Side-chain swaps in a nanobody against the SGIP1 MHD domain

The target was the MHD domain of SH3-containing GRB2-like protein 3-interacting protein 1 (SGIP1) from Pongo abelii.

Target sequence: TLPVAAAFTETVNAYFKGADPSKCIVKITGEMVLSFPAGITRHFANNPSPAALTFRVINFSRLEHVLPNPQLLCCDNTQNDANTKEFWVNMPNLMTHLKKVSEQKPQATYYNVDMLKYQVSAQGIQSTPLNLAVNWRCEPSSTDLRIDYKYNTDAMTTAVALNNVQFLVPIDGGVTKLQAVLPPAVRNAEQQRILWKIPDISQKSENGGVGSLLARFQLSEGPSKPSPLVVQFTSEGSTLSGCDIELVGAGYRFSLIKKRFAAGKYLAD

Starting nanobody, numbered sequentially along the chain: DVQLQESGGGLVQAGGSLRLSCAASGSTGGIEQMGWWRQAPGKEREFVARILASGATLLADSVKGRFTISIDSAENTLALQMNRLKPEDTAVYYCFAVHGTLYWGQGTQVTVSS

Predicted structure:
């Protein structure tokens, strides 16, 4: 059997307005990619009638606006099972595509081929892996900022850590002093912003991944006009969609199924 | 509103010890964390230590192993035990508390003579 890898890569975009969970806006997008080992092109050259590559995407019901690769995938509408969908690959087109890519990238060990793009149904703040609430108090000579965050396993298929979490906060109004930054953070005075870095947030973090970030600034040209703060993170080992993939029939095996998600535009104000 | 009153500052020789206290009064139910910052002459305030309501502590690298932070939650009294003091520890020490927002005490002077 020929090895193939699959990867689901999802991006969560979110906007949190103040501390009002009903105003949280969330858009989750994703893609599924198959990866073929570089030797596949020699195999196809030596076996011009290869086994059909057929796969089934399971837990499909949460996917919206699904766009199969029009050059490579065929499917039929199986009305009897809304939670799974079967696809088969146009093998002549795949073989042609892989030969072309192998000539363009002769040093590659794998060739990635985009198969599906999709959106994931989202239900506001319940669908965000890190919930945020923000409170600004902007006065002529000072600004107080409080950011509350909460790790949310209910947004994830499997509970995984959020890695390399960063909160980037722009501050205006002519900051003259940082009276308090709790916990301590990195200041970039040239670009008038502060950055909190948290290596990992998970259930194993203090208070189960619930915490607060606070800052107080003295200003010479206040009051501040708050701008959205930006949050970044990545995560490995889970999806927000719950999707998975199986091969149908013989000829191929999955050597790896990789699942990951990351913050896209992840904003609060 | 939370009011904070520091005590226990003073003059001590290098290598000595001092214990600071901070009493919280007013609307003290639900204090989320308490801690200490310090300010040496001519310098900006510097984080020293904090303790969360859960009991989790964080200390600045410059004081780890020498300072211990604790809280008597029944009396809402924060303590900072400072051992093996150095002249560099000379500063006004400010207690802070987080209860929705940030509250400060008026400070207590610690002077470490060489």
């Amino acid at each position: 059997t020929l090895p193939v890898a699959a990867a689901f890569t999802e991006t969560v975009n979110a906007y949190f307005k103040g501390a009002d969970p009903s105003k949280c806006i969330v858009k989750i997008t994703g893609e599924m990619v198959l990866s073929f080992p570089a030797g596949i092109t020699r195999h196809f050259a030596n076996n011009p009638s290869p086994a059909a590559l057929t796969f089934r995407v399971i837990n499909f019901s949460r996917l919206e606006h699904v766009l199969p690769n029009p050059q490579l995938l065929c499917c039929d509408n199986t009305q009897n099972d809304a939670n799974t969908k079967e696809f088969w690959v146009n093998m002549p087109n795949l073989m042609t595509h892989l030969k072309k890519v192998s000539e363009q990238k002769p040093q590659a060990t794998y060739y990635n081929v985009d198969m599906l793009k999709y959106q994931v149904s989202a239900q506001g703040i319940q669908s965000t892996p890190l919930n945020l609430a923000v409170n600004w108090r902007c006065e002529p000579s000072s600004t107080d900022l409080r950011i509350d965050y909460k790790y949310n396993t209910d947004a994830m298929t499997t509970a995984v850590a959020l890695n390399n979490v960063q909160f980037l906060v722009p501050i205006d109004g002519g900051v003259t002093k940082l009276q308090a930054v709790l916990p301590p953070a990195v200041r970039n005075a040239e670009q008038q912003r502060i950055l909190w870095k948290i290596p990992d947030i998970s259930q194993k973090s203090e208070n189960g991944g619930v915490g607060s970030l606070l800052a107080r600034f003295q200003l010479s040209e206040g009051p501040s006009k708050p701008s959205p703060l930006v949050v970044q993170f990545t995560s490995e080992g889970s999806t927000l969609s719950g999707c998975d993939i199986e091969l149908v029939g013989a000829g191929y095996r999955f050597s790896l199924i990789k699942k990951r998600f990351a913050a896209g535009k992840y904003l609060a104000d | 509103d939370v009011q904070l009153q520091e005590s226990g500052g003073g003059l001590v020789q290098a290598g000595g010890s001092l214990r600071l206290s901070c009493a919280a009064s007013g609307s003290t139910g639900g204090i989320e964390q308490m801690g200490w910052w310090r300010q040496a002459p001519g310098k900006e305030r510097e984080f020293v230590a904090r303790i969360l309501a859960s009991g989790a502590t964080l200390l600045a690298d410059s004081v780890k192993g020498r300072f211990t932070i604790s809280i008597d939650s029944a009396e809402n009294t924060l303590a900072l035990q400072m051992n093996r003091l150095k002249p560099e520890d000379t500063a006004v020490y400010y207690c802070f508390a987080v209860h929705g927002t940030l509250y400060w005490g008026q400070g207590t002077q610690v002077t470490v003579s060489s």

All structures and binding effects described here were inferred by computation, and none was measured.

The first variant carried Thr101→Leu in the nanobody's CDR3, and the calculation strongly disfavored it. Thr101 had only grazed the target's Arg137, Asp144 and Arg216, and with leucine the complex could not be modelled reliably. Leucine may have been a poor match for these charged neighbors, offering neither a polar group nor a flat face, though such slight original contacts hardly explain so large a drop. The starting design remained the current lead.

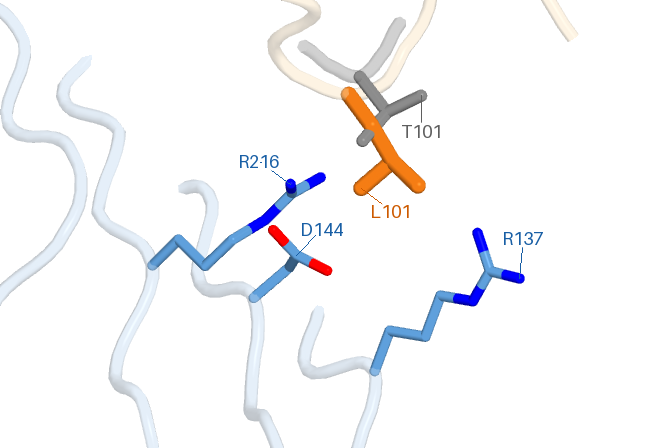
Thr101→Leu near target Arg137, Asp144 and Arg216, with the old side chain in gray, the new one in orange and target residues in blue. Only one of the repeated predictions is pictured each time, with dashes for its possible hydrogen bonds; a bond that most other predictions lack is treated as absent in the text.

Ser54→Thr in CDR2, together with Leu102→Ser in CDR3, ranked lower than the current lead. Ser54 had lain at the fringe of the interface, brushing target Asn207. Leu102 had rested against target Leu182 and made a backbone hydrogen bond to target Arg216. Serine is too small and polar to replace a leucine's hydrophobic contact, which suggests a cause, but the variant's pose was uncertain and the two swaps could not be separated.

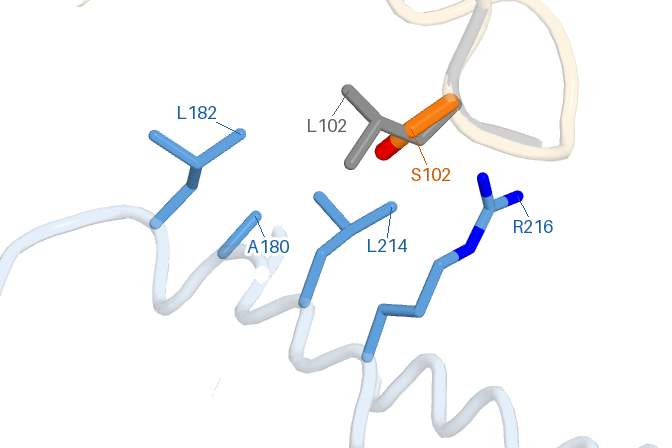
Leu102→Ser, overlaid on the earlier design's pose, with target Ala180, Leu182, Leu214 and Arg216.

With Arg50→Glu in CDR2, the nanobody was expected to be a much weaker binder. Arg50 had formed a salt bridge with Glu206, in a loop of the target, and without it no dependable binding mode emerged. Reversing the charge would both remove that attraction and bring two carboxylates together. Because the swap was made alone, it pointed directly to the importance of position 50.

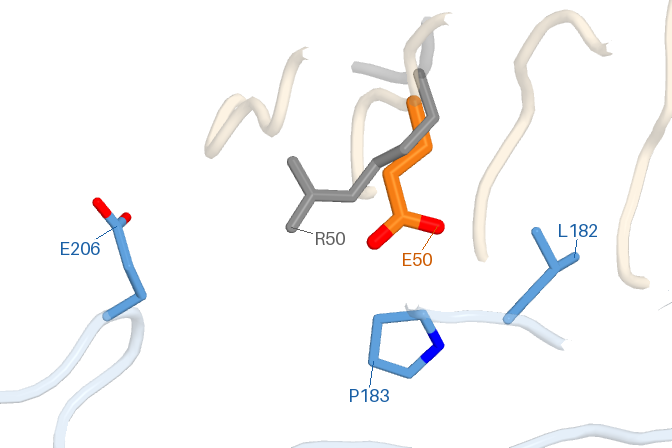
Arg50→Glu with target Leu182, Pro183 and Glu206.

The next variant combined Gln33→Arg in CDR1 with Ser54→Leu, and it ranked far worse. Both original residues had been marginal, with Gln33 skimming target Leu214 and Ser54 skimming target Asn207. The model could not place the variant with confidence. Larger side chains might have crowded the edge of the interface, but the contacts did not reveal which swap mattered or why.

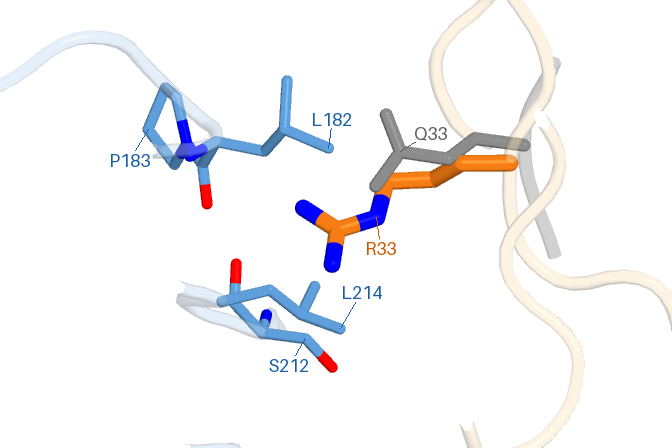
Gln33→Arg, superimposed on the earlier design's pose, with target Leu182, Pro183, Ser212 and Leu214.

For Glu32→His in CDR1 plus Phe96→Leu in CDR3, the predicted effect was strongly negative. Glu32 had made a salt bridge with target Arg146, and Phe96 had leaned on target Leu182. Histidine lacks the negative charge needed for that bridge, while leucine offers less surface than a phenyl ring. Either change could have accounted for the result, and no reliable pose was available to distinguish them.

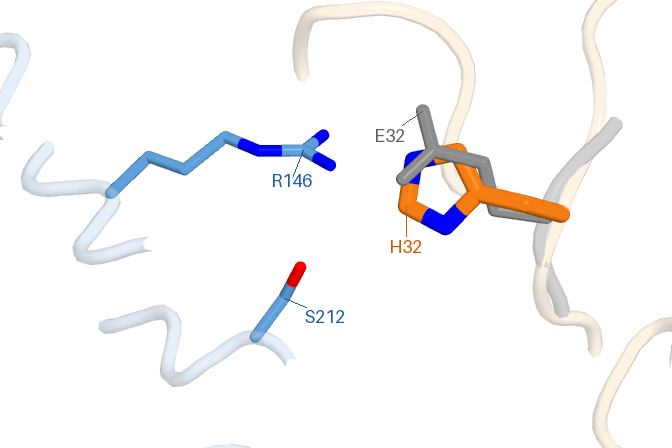
Glu32→His, laid onto the earlier design's pose, with target Arg146 and Ser212.

Gly100→Tyr in CDR3 left the ranking essentially unchanged. Glycine had made a backbone hydrogen bond to target Arg146. Tyrosine kept this bond, lay against Arg146 and target Asn135, and added a hydrogen bond to Asn135. There was evidently room for a ring, yet the extra contacts brought no predicted gain, perhaps because displacing water from polar groups cost as much as it returned. The current lead kept its glycine.

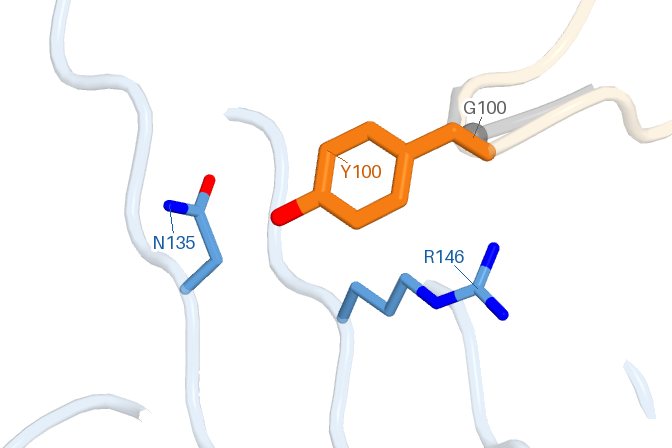
Gly100→Tyr with target Asn135 and Arg146.

A variant with Ser54→Arg and Leu102→Arg ranked much lower. Its binding mode was uncertain, so only the old contacts could guide interpretation. Ser54 had offered little beyond a light touch on target Asn207, whereas Leu102 had sat between the hydrophobic Leu182 and the positive Arg216 of the target. Another positive charge would plausibly suit neither neighbor, although the arginine at position 54 may also have contributed.

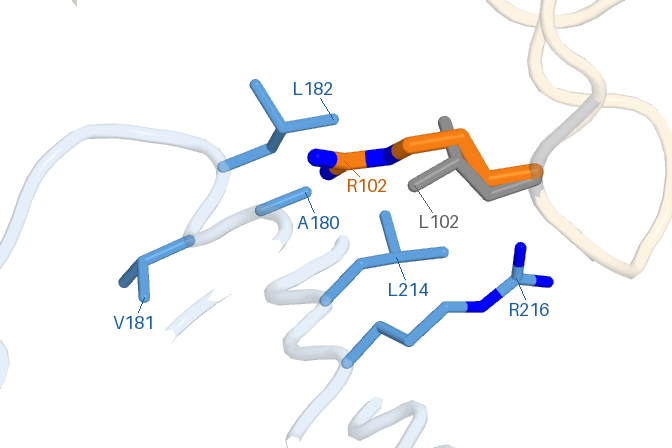
Leu102→Arg, overlaid on the earlier design's pose, with target Ala180, Val181, Leu182, Leu214 and Arg216.

Two CDR2 swaps, Ser54→Asn and Ala56→Val, were together disfavored by the calculation. Ala56 had nestled against target Glu206, the partner of the nanobody's Arg50, while Ser54 had been just within reach of target Asn207. A branched valine might have crowded the salt bridge, but without a trustworthy pose this remained a guess, and neither swap was tested alone.

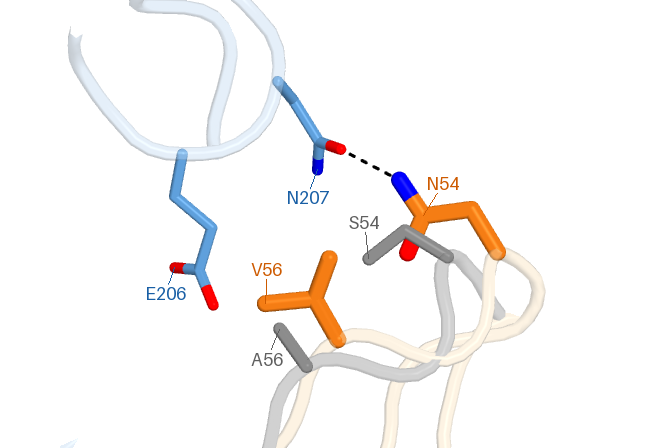
Ala56→Val and Ser54→Asn with target Glu206 and Asn207.

Thr101→Trp was expected to make a much stronger binder. Where threonine had made only glancing contacts, tryptophan spread across two strands of the target, meeting Asn135, Trp136 and Arg137 on one and Asp144, Leu145 and Arg146 on the other. Other nanobody residues also gained contacts: Leu102 reached target Leu214, and framework Trp104 reached target Gln179 and Arg216.

Leucine had ranked far lower at this same position, so hydrophobicity alone was an unlikely explanation. The broad, flat indole probably mattered, since such a ring can cover a sheet surface and interact favorably with arginine side chains. This variant became the current lead, and Trp101 was carried forward.

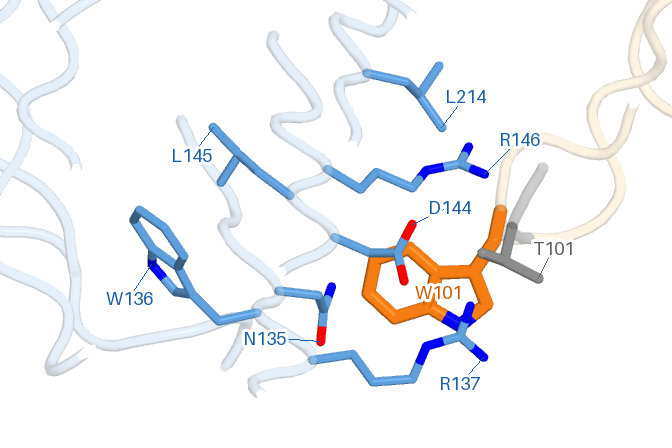
Thr101→Trp with target Asn135, Trp136, Arg137, Asp144, Leu145, Arg146 and Leu214.

Adding Glu32→Trp and Leu102→Trp gave a design that ranked far below the new lead. In that lead, Glu32 had paired with target Arg146, and Leu102 had fitted among target Ala180, Leu182 and Leu214. One swap removed a complementary charge, and the other put the largest side chain into a space that leucine already occupied snugly. Both were plausible liabilities, but the complex was too uncertain to assign the loss to either.

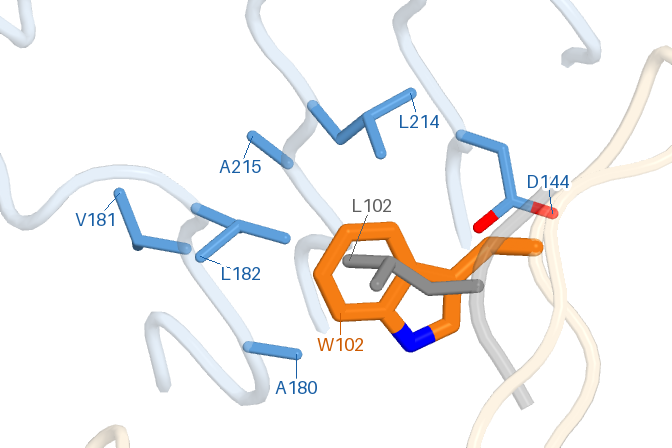
Leu102→Trp with target Asp144, Ala180, Val181, Leu182, Leu214 and Ala215.

The CDR3 pair Val98→Ala and Gly100→Asn had a large negative predicted effect. Valine had pressed against target Leu214, whereas the shorter alanine only brushed Leu214 and Leu182. Asn100 made faint contact with target Arg146 and Leu214 and lost the backbone hydrogen bond to Arg146, which the nanobody's His99 now made instead. This suggested a shifted loop with looser hydrophobic packing. Tyrosine had been tolerated at position 100, so glycine itself did not seem essential, but asparagine could still have shared responsibility.

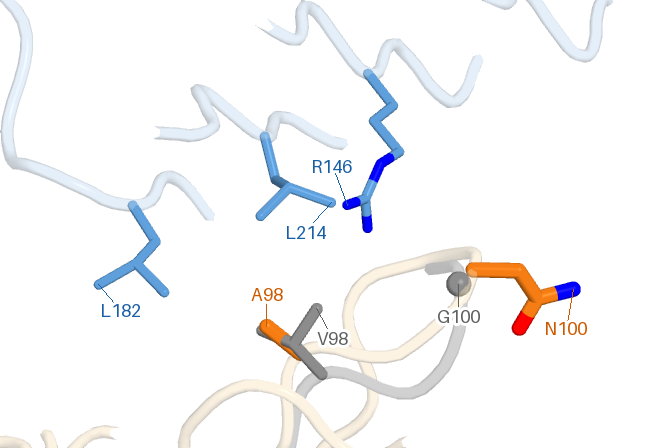
Val98→Ala and Gly100→Asn with target Arg146, Leu182 and Leu214.

Gln33→Val with Phe96→Glu was heavily disfavored. Both original residues had faced target Leu182, Gln33 from the margin and Phe96 in close contact, and the variant found no convincing pose. Burying a carboxylate against a leucine is generally costly, which made Glu96 the likelier cause, though the valine's role was unresolved.

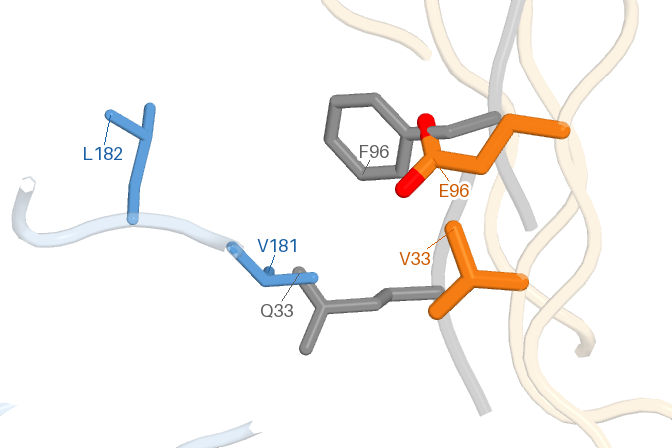
Phe96→Glu and Gln33→Val with target Val181 and Leu182.

The variant carrying Gln33→Ala in CDR1 and Ala53→Pro in CDR2 ranked higher than the current lead. Alanine gave up the glutamine's slight contact with target Leu182, and position 53 had no lasting contact with the target before or after. The contacts therefore did not explain the gain. Proline may have stiffened CDR2, or alanine may have relieved crowding, but neither could be credited separately. Both swaps joined Trp101 in the current lead.

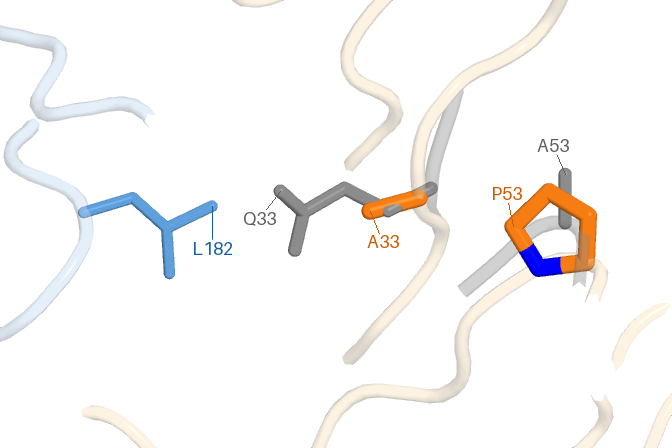
Gln33→Ala and Ala53→Pro with target Leu182.

Arg50→Val ranked far worse than this updated lead. Valine had no persistent contact with the target, so the salt bridge to Glu206 was gone. The backbone hydrogen bond from the nanobody's Leu102 to target Arg216 also disappeared, hinting at a wider shift in the pose. Since a neutral replacement fared badly, as the acidic one had, losing the arginine appeared to be costly even without charge repulsion.

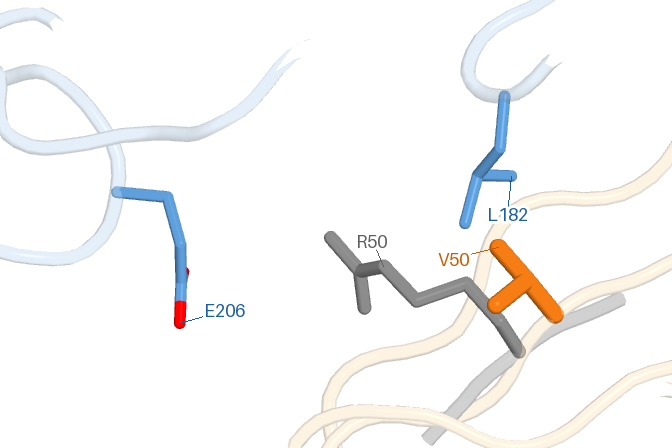
Arg50→Val with target Leu182 and Glu206.

For Leu102→Phe, the predicted effect was about neutral. The ring kept leucine's contacts with target Ala180, Leu182 and Leu214 and extended to Val181 and Ala215. However, the backbone hydrogen bond to target Arg216 was lost, as was the contact between Leu52 in CDR2 and target Glu206. The gains and losses may have cancelled. This hydrophobic patch appeared to accept either side chain, and the current lead retained leucine.

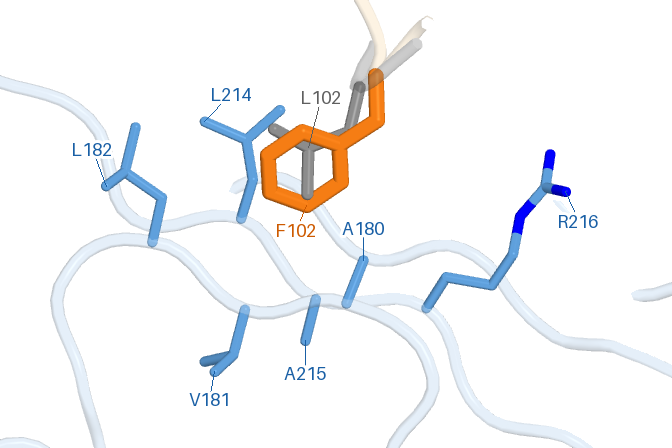
Leu102→Phe with target Ala180, Val181, Leu182, Leu214, Ala215 and Arg216.

Combining Arg50→Gly with Phe96→Leu produced what was expected to be a far weaker binder. Glycine could not bridge to target Glu206, although the nanobody's Ser54 picked up a hydrogen bond to it. Leu96 met target Val181 instead of Leu182. Framework Trp37 also gained contact with Val181, while Leu102 left Leu182 and reached target Ala215. The interface thus seemed to slide away from Leu182. Removing Arg50 had already been very costly alone, so the separate effect of Leu96 remained unknown.

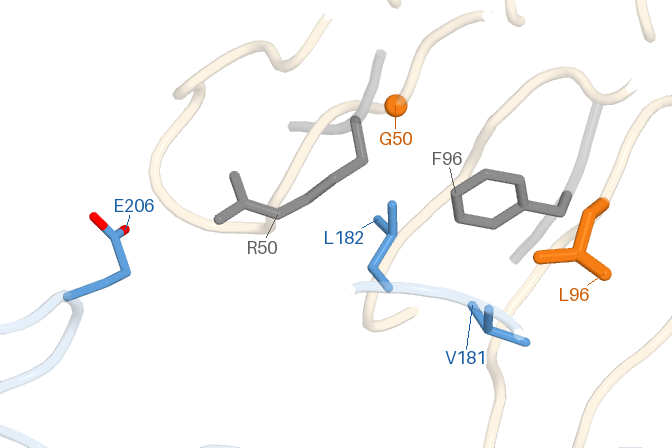
Phe96→Leu and Arg50→Gly with target Val181, Leu182 and Glu206.

Ala56→Lys together with Phe96→Tyr ranked much worse. Lysine only skimmed target Glu206, as alanine had in the current lead, and formed no salt bridge despite its charge. Tyrosine still lay against target Leu182, but framework contacts fell away: Trp37 lost target Ala180, and Phe47 lost target Leu182 and Pro184. The added hydroxyl may have pushed these hydrophobic surfaces apart, although the lysine could not be ruled out.

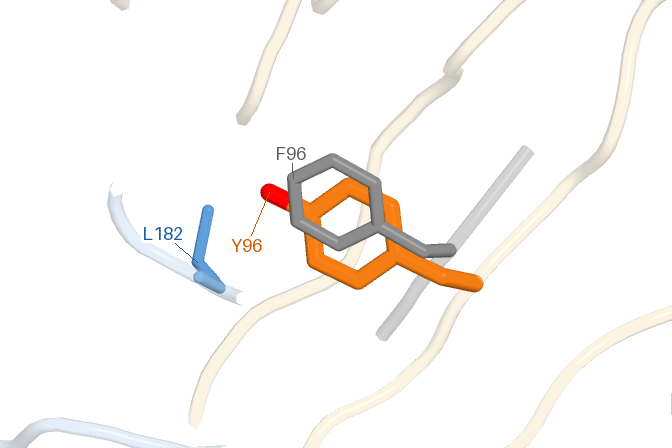
Phe96→Tyr with target Leu182.

The best design overall carried Gln33→Ala, Ala53→Pro and Thr101→Trp. It ranked far higher than the starting nanobody, and its interface was predicted with confidence.

Final sequence: DVQLQESGGGLVQAGGSLRLSCAASGSTGGIEAMGWWRQAPGKEREFVARILPSGATLLADSVKGRFTISIDSAENTLALQMNRLKPEDTAVYYCFAVHGWLYWGQGTQVTVSS

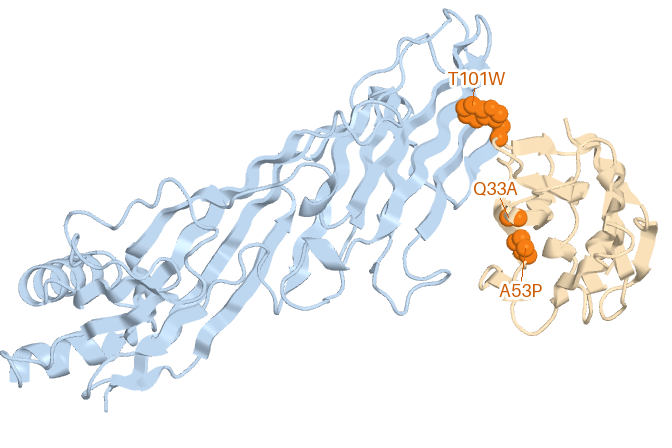
The whole final complex, with the target in pale blue, the nanobody in pale orange and the side chains that differ from the start as orange spheres.

For this target, the predictions favored a broad aromatic side chain at nanobody position 101, with tryptophan covering the target strands at Asn135–Arg137 and Asp144–Arg146. They also favored arginine at position 50, opposite target Glu206. These were the preferences best supported by single swaps. Glu32, opposite target Arg146, appeared worth keeping too, although it was only ever changed alongside another residue.

The target's patch of Ala180, Leu182 and Leu214 appeared to want close-fitting nonpolar partners: Phe96, Val98 and leucine or phenylalanine at position 102, supported by framework Trp37, Phe47 and Trp104. The best design also kept backbone hydrogen bonds from position 100 to target Arg146 and from position 102 to target Arg216. Position 100 accepted glycine or tyrosine, and Ala33 and Pro53 were favored as a pair.

The calculations argued most clearly against replacing Arg50 or putting leucine at position 101. Less certainly, because the evidence came from paired swaps, they discouraged polar or charged groups at positions 96 and 102, a smaller residue at 96 or 98, tryptophan at 102, and larger side chains at 54 and 56 beside the target's Glu206 loop.